User: I have an 83-residue minibinder and its target, a bacterial four-helix bundle copper-binding protein. How does the starting design sit?

Target: MAEAIIKSMESCIEDCLACVKACNECYDACLGETHIDKMRDCIRLDRECADLCAFTAQALTMRSSYRGELALLCAEACQRCGEACAKHEHEHCRRCAEACFKCAESCLKLARELSALQMDAAHA

Starting binder: SELDRLERRVRELAADFERNKGRANTDSLERMVRKMEEALRVYRFALRQARRNPGTRAEIEADVRDQLRVLARKLDEFKRAIQ

Here is the predicted structure of the unmutated complex.
Amino acid sequence: MAEAIIKSMESCIEDCLACVKACNECYDACLGETHIDKMRDCIRLDRECADLCAFTAQALTMRSSYRGELALLCAEACQRCGEACAKHEHEHCRRCAEACFKCAESCLKLARELSALQMDAAHA
Amino acid sequence: SELDRLERRVRELAADFERNKGRANTDSLERMVRKMEEALRVYRFALRQARRNPGTRAEIEADVRDQLRVLARKLDEFKRAIQ
């Protein structure tokens, strides 16, 4: 595996774990908001994003054969969660959006690199 | 714009690929079909991200441009293999 992919995997794992933490914290904080009805999208997406990031971090650490598909799915989930949280000015939403956008970028970068590597391997 | 040209290129490659993918008839060709499908999905998402994240747009556009050249060459190889 190319050295660039190894570095991208390490960054993606770290960002996924930070995203798990931020999304779980945001999930809990959203449930404590006075107007919980305004937080429905954040609550749902926080739960989904945290679960996907946790699974993805485990799968990347184990060098799963599904690394590319999981990285792309995780990037999409993190992007959606970050966008939903960015609509709100609560500190927990800001932290969650920041972690989600960073994770989406890391996961997408890894997905692009794995796609390029897999195209070369299929050629061989 | 560069984004518009790259999106058009992705659509052209996807259409060309779709017209030919059903003719794969070996395990190696089927693996290539799956890898091309994955690559096209990755590039579509990458271009959406470039629109939403101006700070990384130039980097993403350059990467997608380079990878579309590789994909186009592999698509030509695939079409020759199924003839």

Model: It has no reliable placement on the target. All structures and outcomes here are predictions from a model, with no experimental test behind them. Each variant carries one or more swaps in the binder and is compared with the parent, the best design so far.

User: What does Arg41 to Pro do in helix 2?

Model: With the parent unplaced, Arg41 has no assignable contacts. The predicted effect is negative, and the variant also lacks a settled pose. Proline has no backbone amide hydrogen, so it probably disturbs the helix.

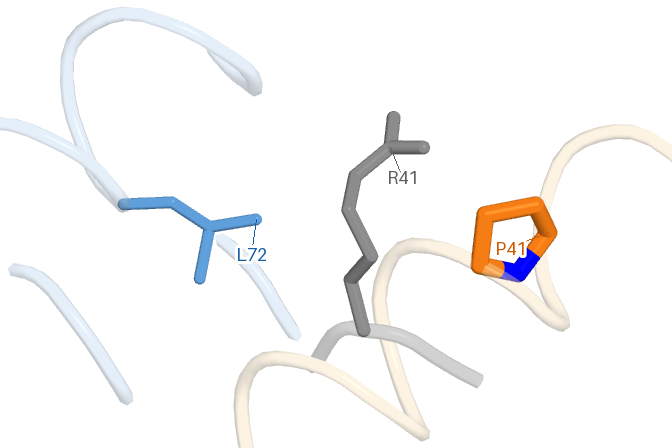
Binder Arg41 to Pro near target Leu72, with the old side chain gray, the new one orange and target residues blue. Here and below, any dashes link polar atoms that lie close in one sampled model; the discussion ignores those that don't recur across predictions.

User: And Leu71 to Phe, in helix 3?

Model: Leu71 likewise has no known partner. Predicted binding is about the same, and the pose remains uncertain, so the starting design stays the parent.

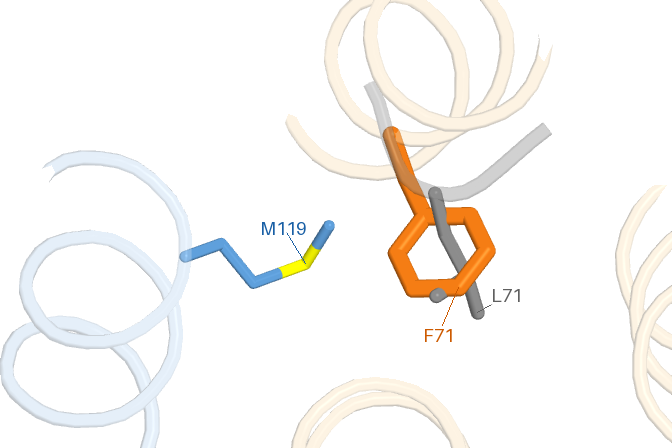
Binder Leu71 to Phe beside target Met119.

User: What about Glu38 to Phe in helix 2, together with Leu71 to Met?

Model: Neither old residue has dependable contacts. The pair is predicted to improve binding greatly, and this variant becomes the parent. A defined pose appears, with binder Phe38 against target Gly68, Glu69, Leu72 and Ser115, and binder Met71 against target Met119. The ring may fill space beside the glycine while removing a repulsion between glutamates, but neither swap can take sole credit.

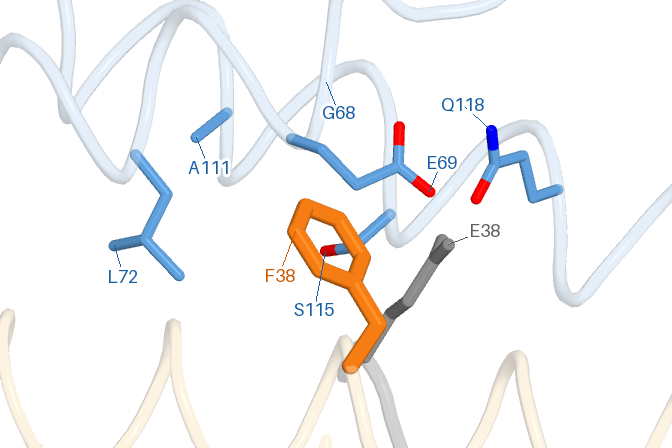
Binder Glu38 to Phe among target Gly68, Glu69, Leu72 and Ser115.

User: How does Lys35 to Ile fare?

Model: Lys35, in helix 2, rests on target Gln118. The predicted effect is strongly positive, and the swap is carried forward. Ile35 touches both target Gln118 and Met119, while binder Lys74 moves its hydrogen bond from the backbone of target Met119 to that of Ala122. A compact hydrophobic side chain probably suits the methionine better than a charged one.

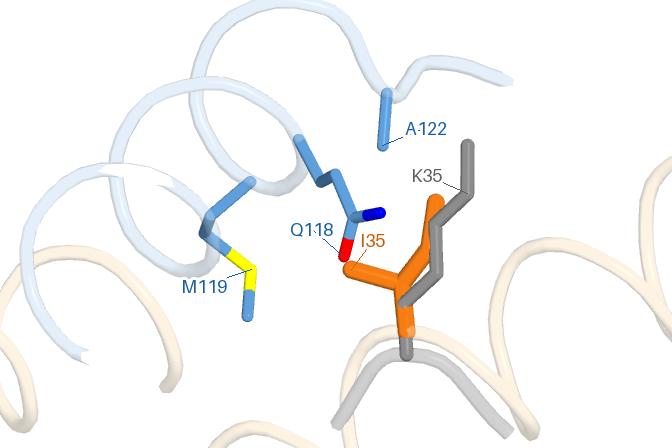
Binder Lys35 to Ile with target Gln118, Met119 and Ala122.

User: What happens with Gln49 to His?

Model: Gln49, in helix 2, hydrogen-bonds to target Gln79 and lies against it and Leu108. The predicted effect is neutral, so the parent stays. His49 keeps the bond and touches target Glu105 and Leu108, while binder Gln67 reaches target Ala116. Either polar side chain seems able to do the job.

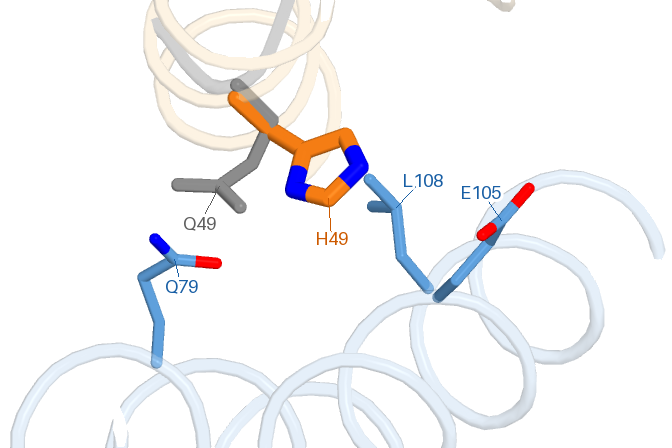
Binder Gln49 to His with target Gln79, Glu105 and Leu108.

User: And Val42 to Ala?

Model: Val42, in helix 2, nestles among target Leu72, Ala111 and Arg112. The swap is predicted to impair binding severely. Of those partners, alanine keeps only Leu72, probably leaving a gap. Gains elsewhere, including a salt bridge from binder Arg41 to target Glu76, do not compensate.

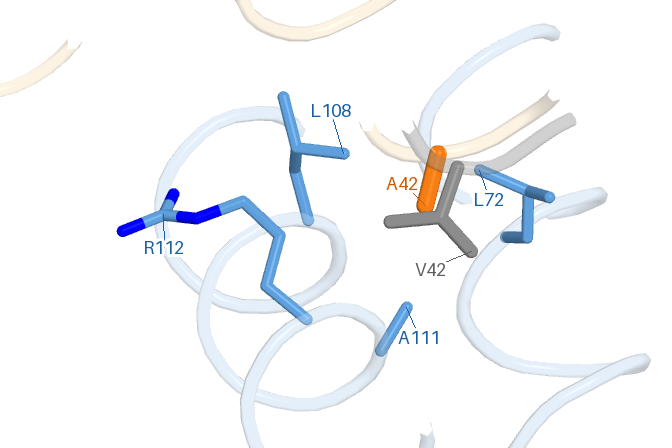
Binder Val42 to Ala among target Leu72, Leu108, Ala111 and Arg112.

User: What about Val42 to Asp?

Model: This replaces the same contacts with target Leu72, Ala111 and Arg112. The predicted effect is strongly negative, and the binder loses its defined placement. Burying a carboxylate likely costs more than the nearby arginine can repay.

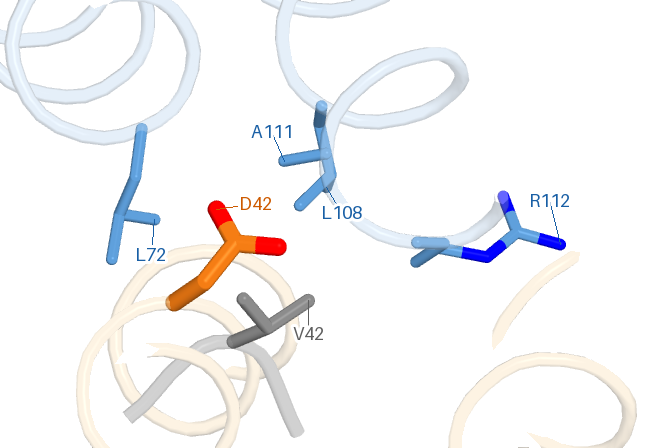
Binder Val42 to Asp, overlaid on the parent's pose, with target Leu72, Leu108, Ala111 and Arg112.

User: What does Asp63 to Phe do?

Model: Asp63, in helix 3, forms a salt bridge with target Arg112. The swap is predicted to impair binding greatly, leaving no trustworthy pose. Losing that charge pair is a plausible cause, though the ring's bulk may also matter.

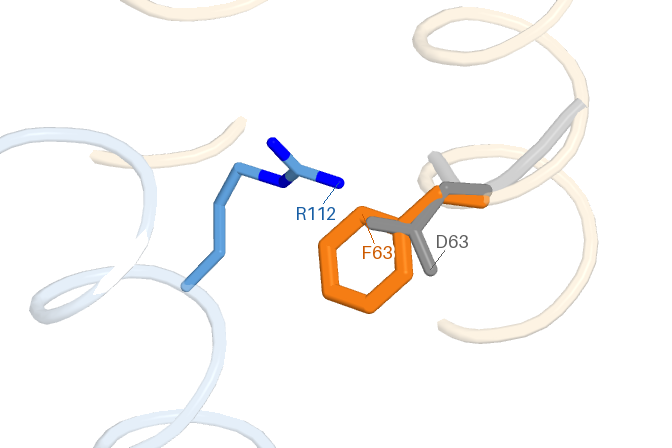
Binder Asp63 to Phe, overlaid on the parent's pose, near target Arg112.

User: And Phe78 to Val?

Model: Phe78, late in helix 3, touches the target's terminal Ala124. Predicted binding is essentially unchanged, and the parent stays. Valine makes the same contact, so a large ring seems unnecessary.

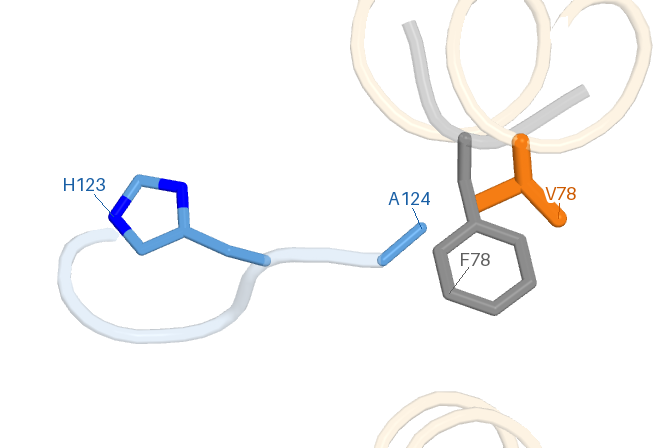
Binder Phe78 to Val beside target His123 and Ala124.

User: How does Phe38 to Pro fare?

Model: Phe38 covers target Gly68, Glu69, Leu72 and Ser115. Here the predicted effect is negative. Proline only grazes target Leu72, although binder Gln67 and Val70 pick up target Ala116 and Met119, respectively. Lost ring packing and a strained helix could both contribute.

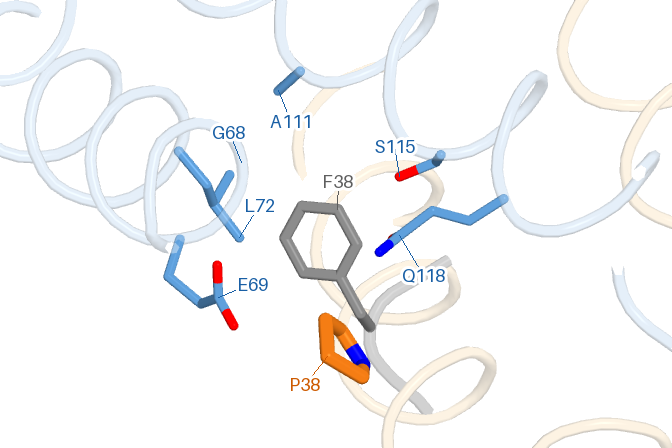
Binder Phe38 to Pro among target Gly68, Glu69, Leu72 and Ser115.

User: What about Ser28 to Phe with Ala46 to Arg, both in helix 2?

Model: Ser28 just brushes target His123 and Ala124, while Ala46 sits against target Leu108. Together the swaps are predicted to impair binding severely, and no clear pose remains. Arginine may be too large and charged for the alanine's spot, but the two effects cannot be separated.

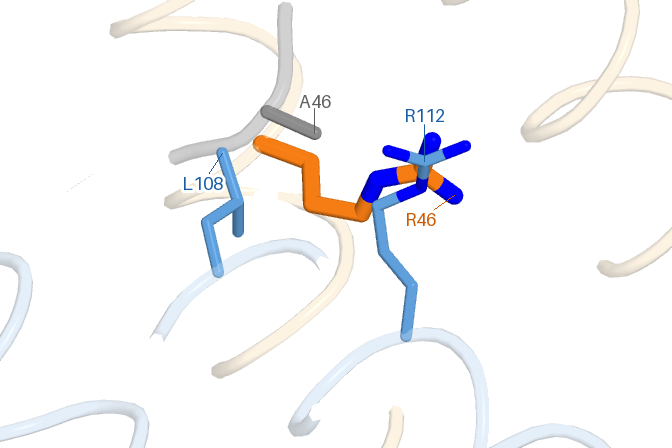
Binder Ala46 to Arg, overlaid on the parent's pose, with target Leu108 and Arg112.

User: What happens with Ile35 to His?

Model: Ile35 lies against target Gln118 and Met119. The swap is predicted to impair binding. Histidine keeps only the glutamine contact, although binder Met32 now touches target Met119. As with lysine, a more polar residue seems less suited to covering that methionine.

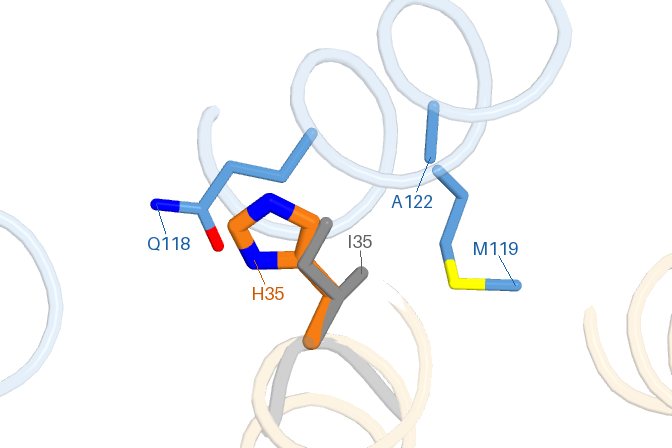
Binder Ile35 to His with target Gln118, Met119 and Ala122.

User: And Phe45 to Thr?

Model: Phe45, in helix 2, spans target Leu72, Ala75, Glu76, Gln79 and Leu108. The predicted effect is neutral, so the parent stays. Threonine keeps both leucine contacts and hydrogen-bonds to target Glu76, while binder Gln49 loses its bond to target Gln79. Reaching the leucines may matter more than being aromatic.

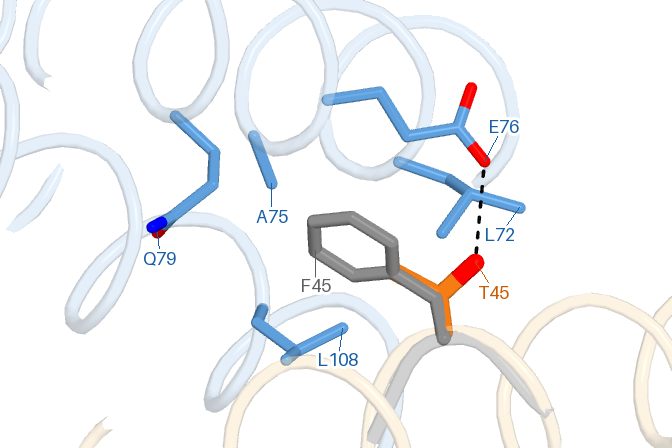
Binder Phe45 to Thr with target Leu72, Ala75, Glu76, Gln79 and Leu108.

User: What about Val42 to Tyr with Met71 to Ile?

Model: Val42 contacts target Leu72, Ala111 and Arg112, and binder Met71 contacts target Met119. The predicted effect is strongly negative, with no reliable placement. Tyrosine may overfill the valine's site, though the isoleucine could also contribute.

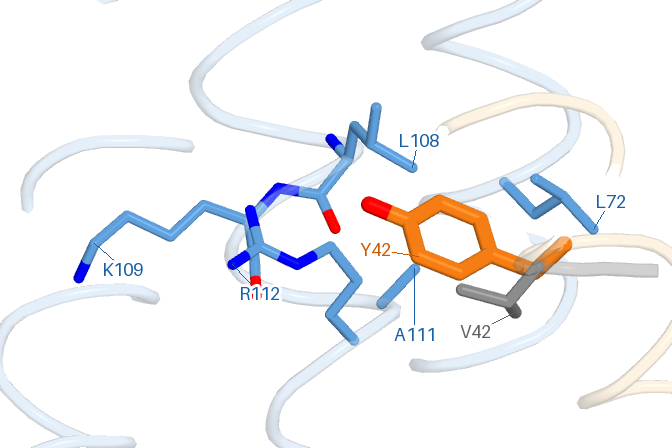
Binder Val42 to Tyr, overlaid on the parent's pose, with target Leu72, Leu108, Ala111 and Arg112.

User: What does Arg41 to Ser do?

Model: In this parent, Arg41 only skims target Leu72. Predicted binding hardly changes, and the swap is not kept. Serine makes similarly faint contact, suggesting that proline's earlier penalty comes from its effect on the backbone.

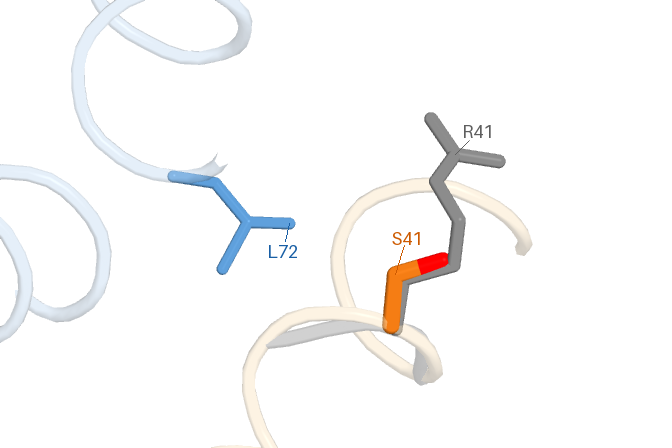
Binder Arg41 to Ser near target Leu72.

User: How does Phe45 to Asn fare?

Model: The ring lies across target Leu72, Ala75, Glu76, Gln79 and Leu108. This swap is predicted to impair binding greatly, and the pose becomes uncertain. Asparagine lacks threonine's methyl group, so it may offer the leucines too little nonpolar surface.

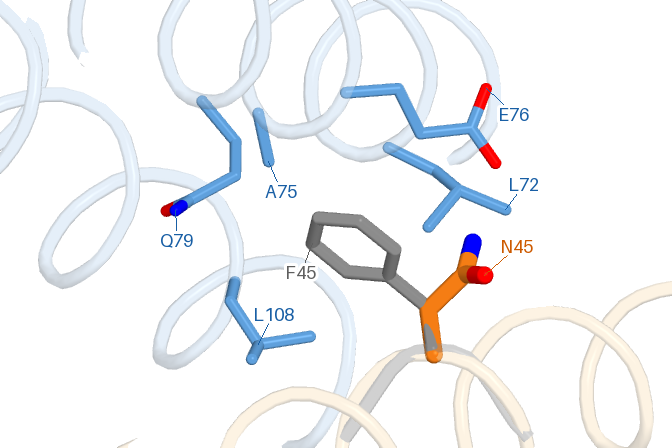
Binder Phe45 to Asn, overlaid on the parent's pose, with target Leu72, Glu76, Gln79 and Leu108.

User: And Asp63 to Tyr?

Model: Asp63 pairs with target Arg112. The predicted effect is large and negative, and the binder has no settled position. Tyrosine's hydroxyl apparently cannot stand in for the charge, though with only aromatic replacements tried, bulk remains another explanation.

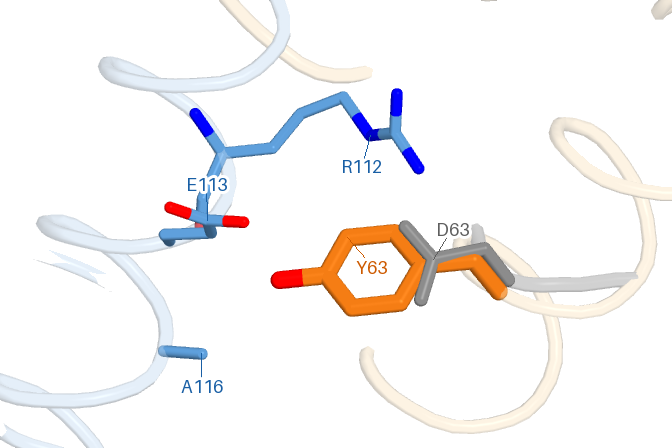
Binder Asp63 to Tyr, overlaid on the parent's pose, with target Arg112, Glu113 and Ala116.

User: What happens with Ala14 to Ser?

Model: Ala14, in helix 1, has no consistent contact with the target. The swap is predicted to improve binding greatly and joins the parent. Ser14 has no steady target partner either. Elsewhere, binder Leu29 and Met32 gain contact with target Ala124, and binder Arg52 with target Gln79, while binder Met32 leaves target Ala122 and binder Phe78 leaves target Ala124. The helices may shift subtly, but the contacts do not clearly explain the gain.

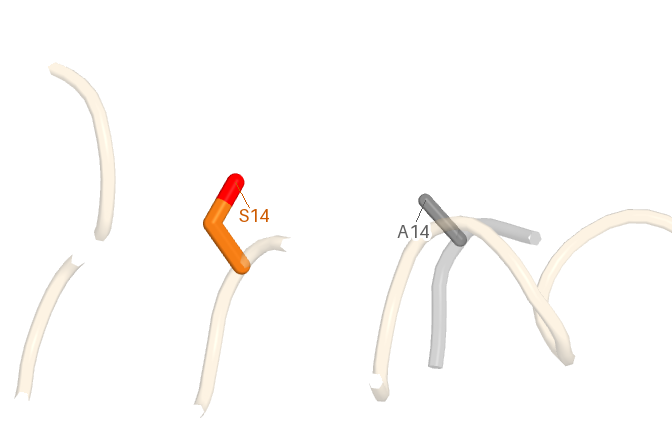
Binder Ala14 to Ser, with the old binder overlaid on the new pose and no target residue near enough to draw.

User: What about Met36 to Ile with Phe45 to Trp?

Model: Met36, in helix 2, touches target Met119, while binder Phe45 covers target Leu72, Ala75, Glu76, Gln79 and Leu108. The predicted effect is strongly negative. Ile36 keeps its contact, but Trp45 loses target Ala75. Binder Arg52 also comes off target Gln79, and binder Glu59 loses its salt bridge to target Arg112. The larger ring might nudge the helices apart, but neither swap is tested alone.

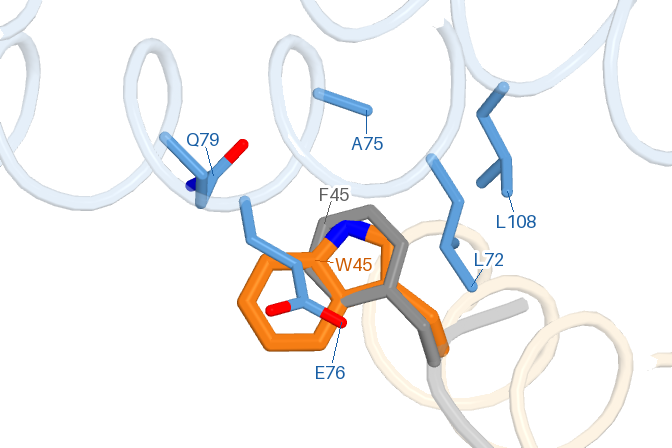
Binder Phe45 to Trp with target Leu72, Ala75, Glu76, Gln79 and Leu108.

User: Which design comes out best?

Model: The best combines Ala14 to Ser, Lys35 to Ile, Glu38 to Phe and Leu71 to Met. It is predicted to bind far better than the start, with a confidently modelled interface along binder helices 2 and 3.

Its sequence is: SELDRLERRVRELSADFERNKGRANTDSLERMVRIMEFALRVYRFALRQARRNPGTRAEIEADVRDQLRVMARKLDEFKRAIQ

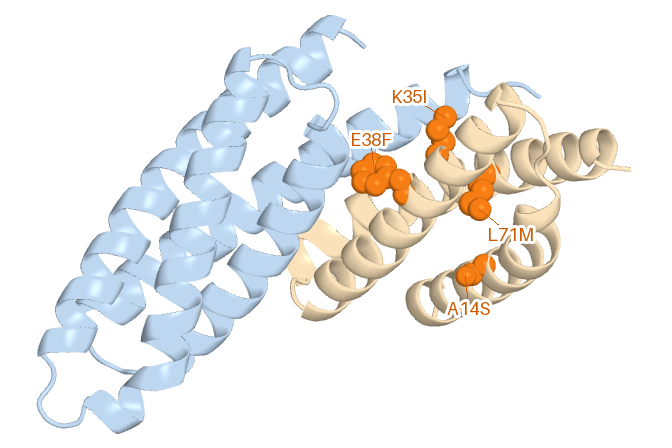
The whole final complex, with the target pale blue, the binder pale orange and side chains that differ from the start as orange spheres.

User: So what does this target want from a binder?

Model: The predictions favor a fitted hydrophobic stripe on binder helix 2. That means a ring at 38 beside target Gly68 and Leu72, a valine-sized side chain at 42 against target Leu72 and Ala111, and a residue at 45, such as Phe or Thr, that meets target Leu72 and Leu108. They also favor nonpolar cover for target Met119, supplied by binder Ile35, Met36 and Met71.

Around that stripe, the favored design supplies polar partners: binder Glu59 and Asp63 for target Arg112, binder Arg52 for target Glu83, and a hydrogen-bonding residue at 49 for target Gln79. Serine at binder position 14 is favored for unclear reasons, while 41 and 78 tolerate smaller side chains.

In the binder, the predictions argue against proline in helix 2, Ala or Asp at 42, Lys or His at 35, Asn at 45 and aromatics at 63. Extra bulk at 42, 45 or 46 also looks risky, though that evidence comes only from paired swaps.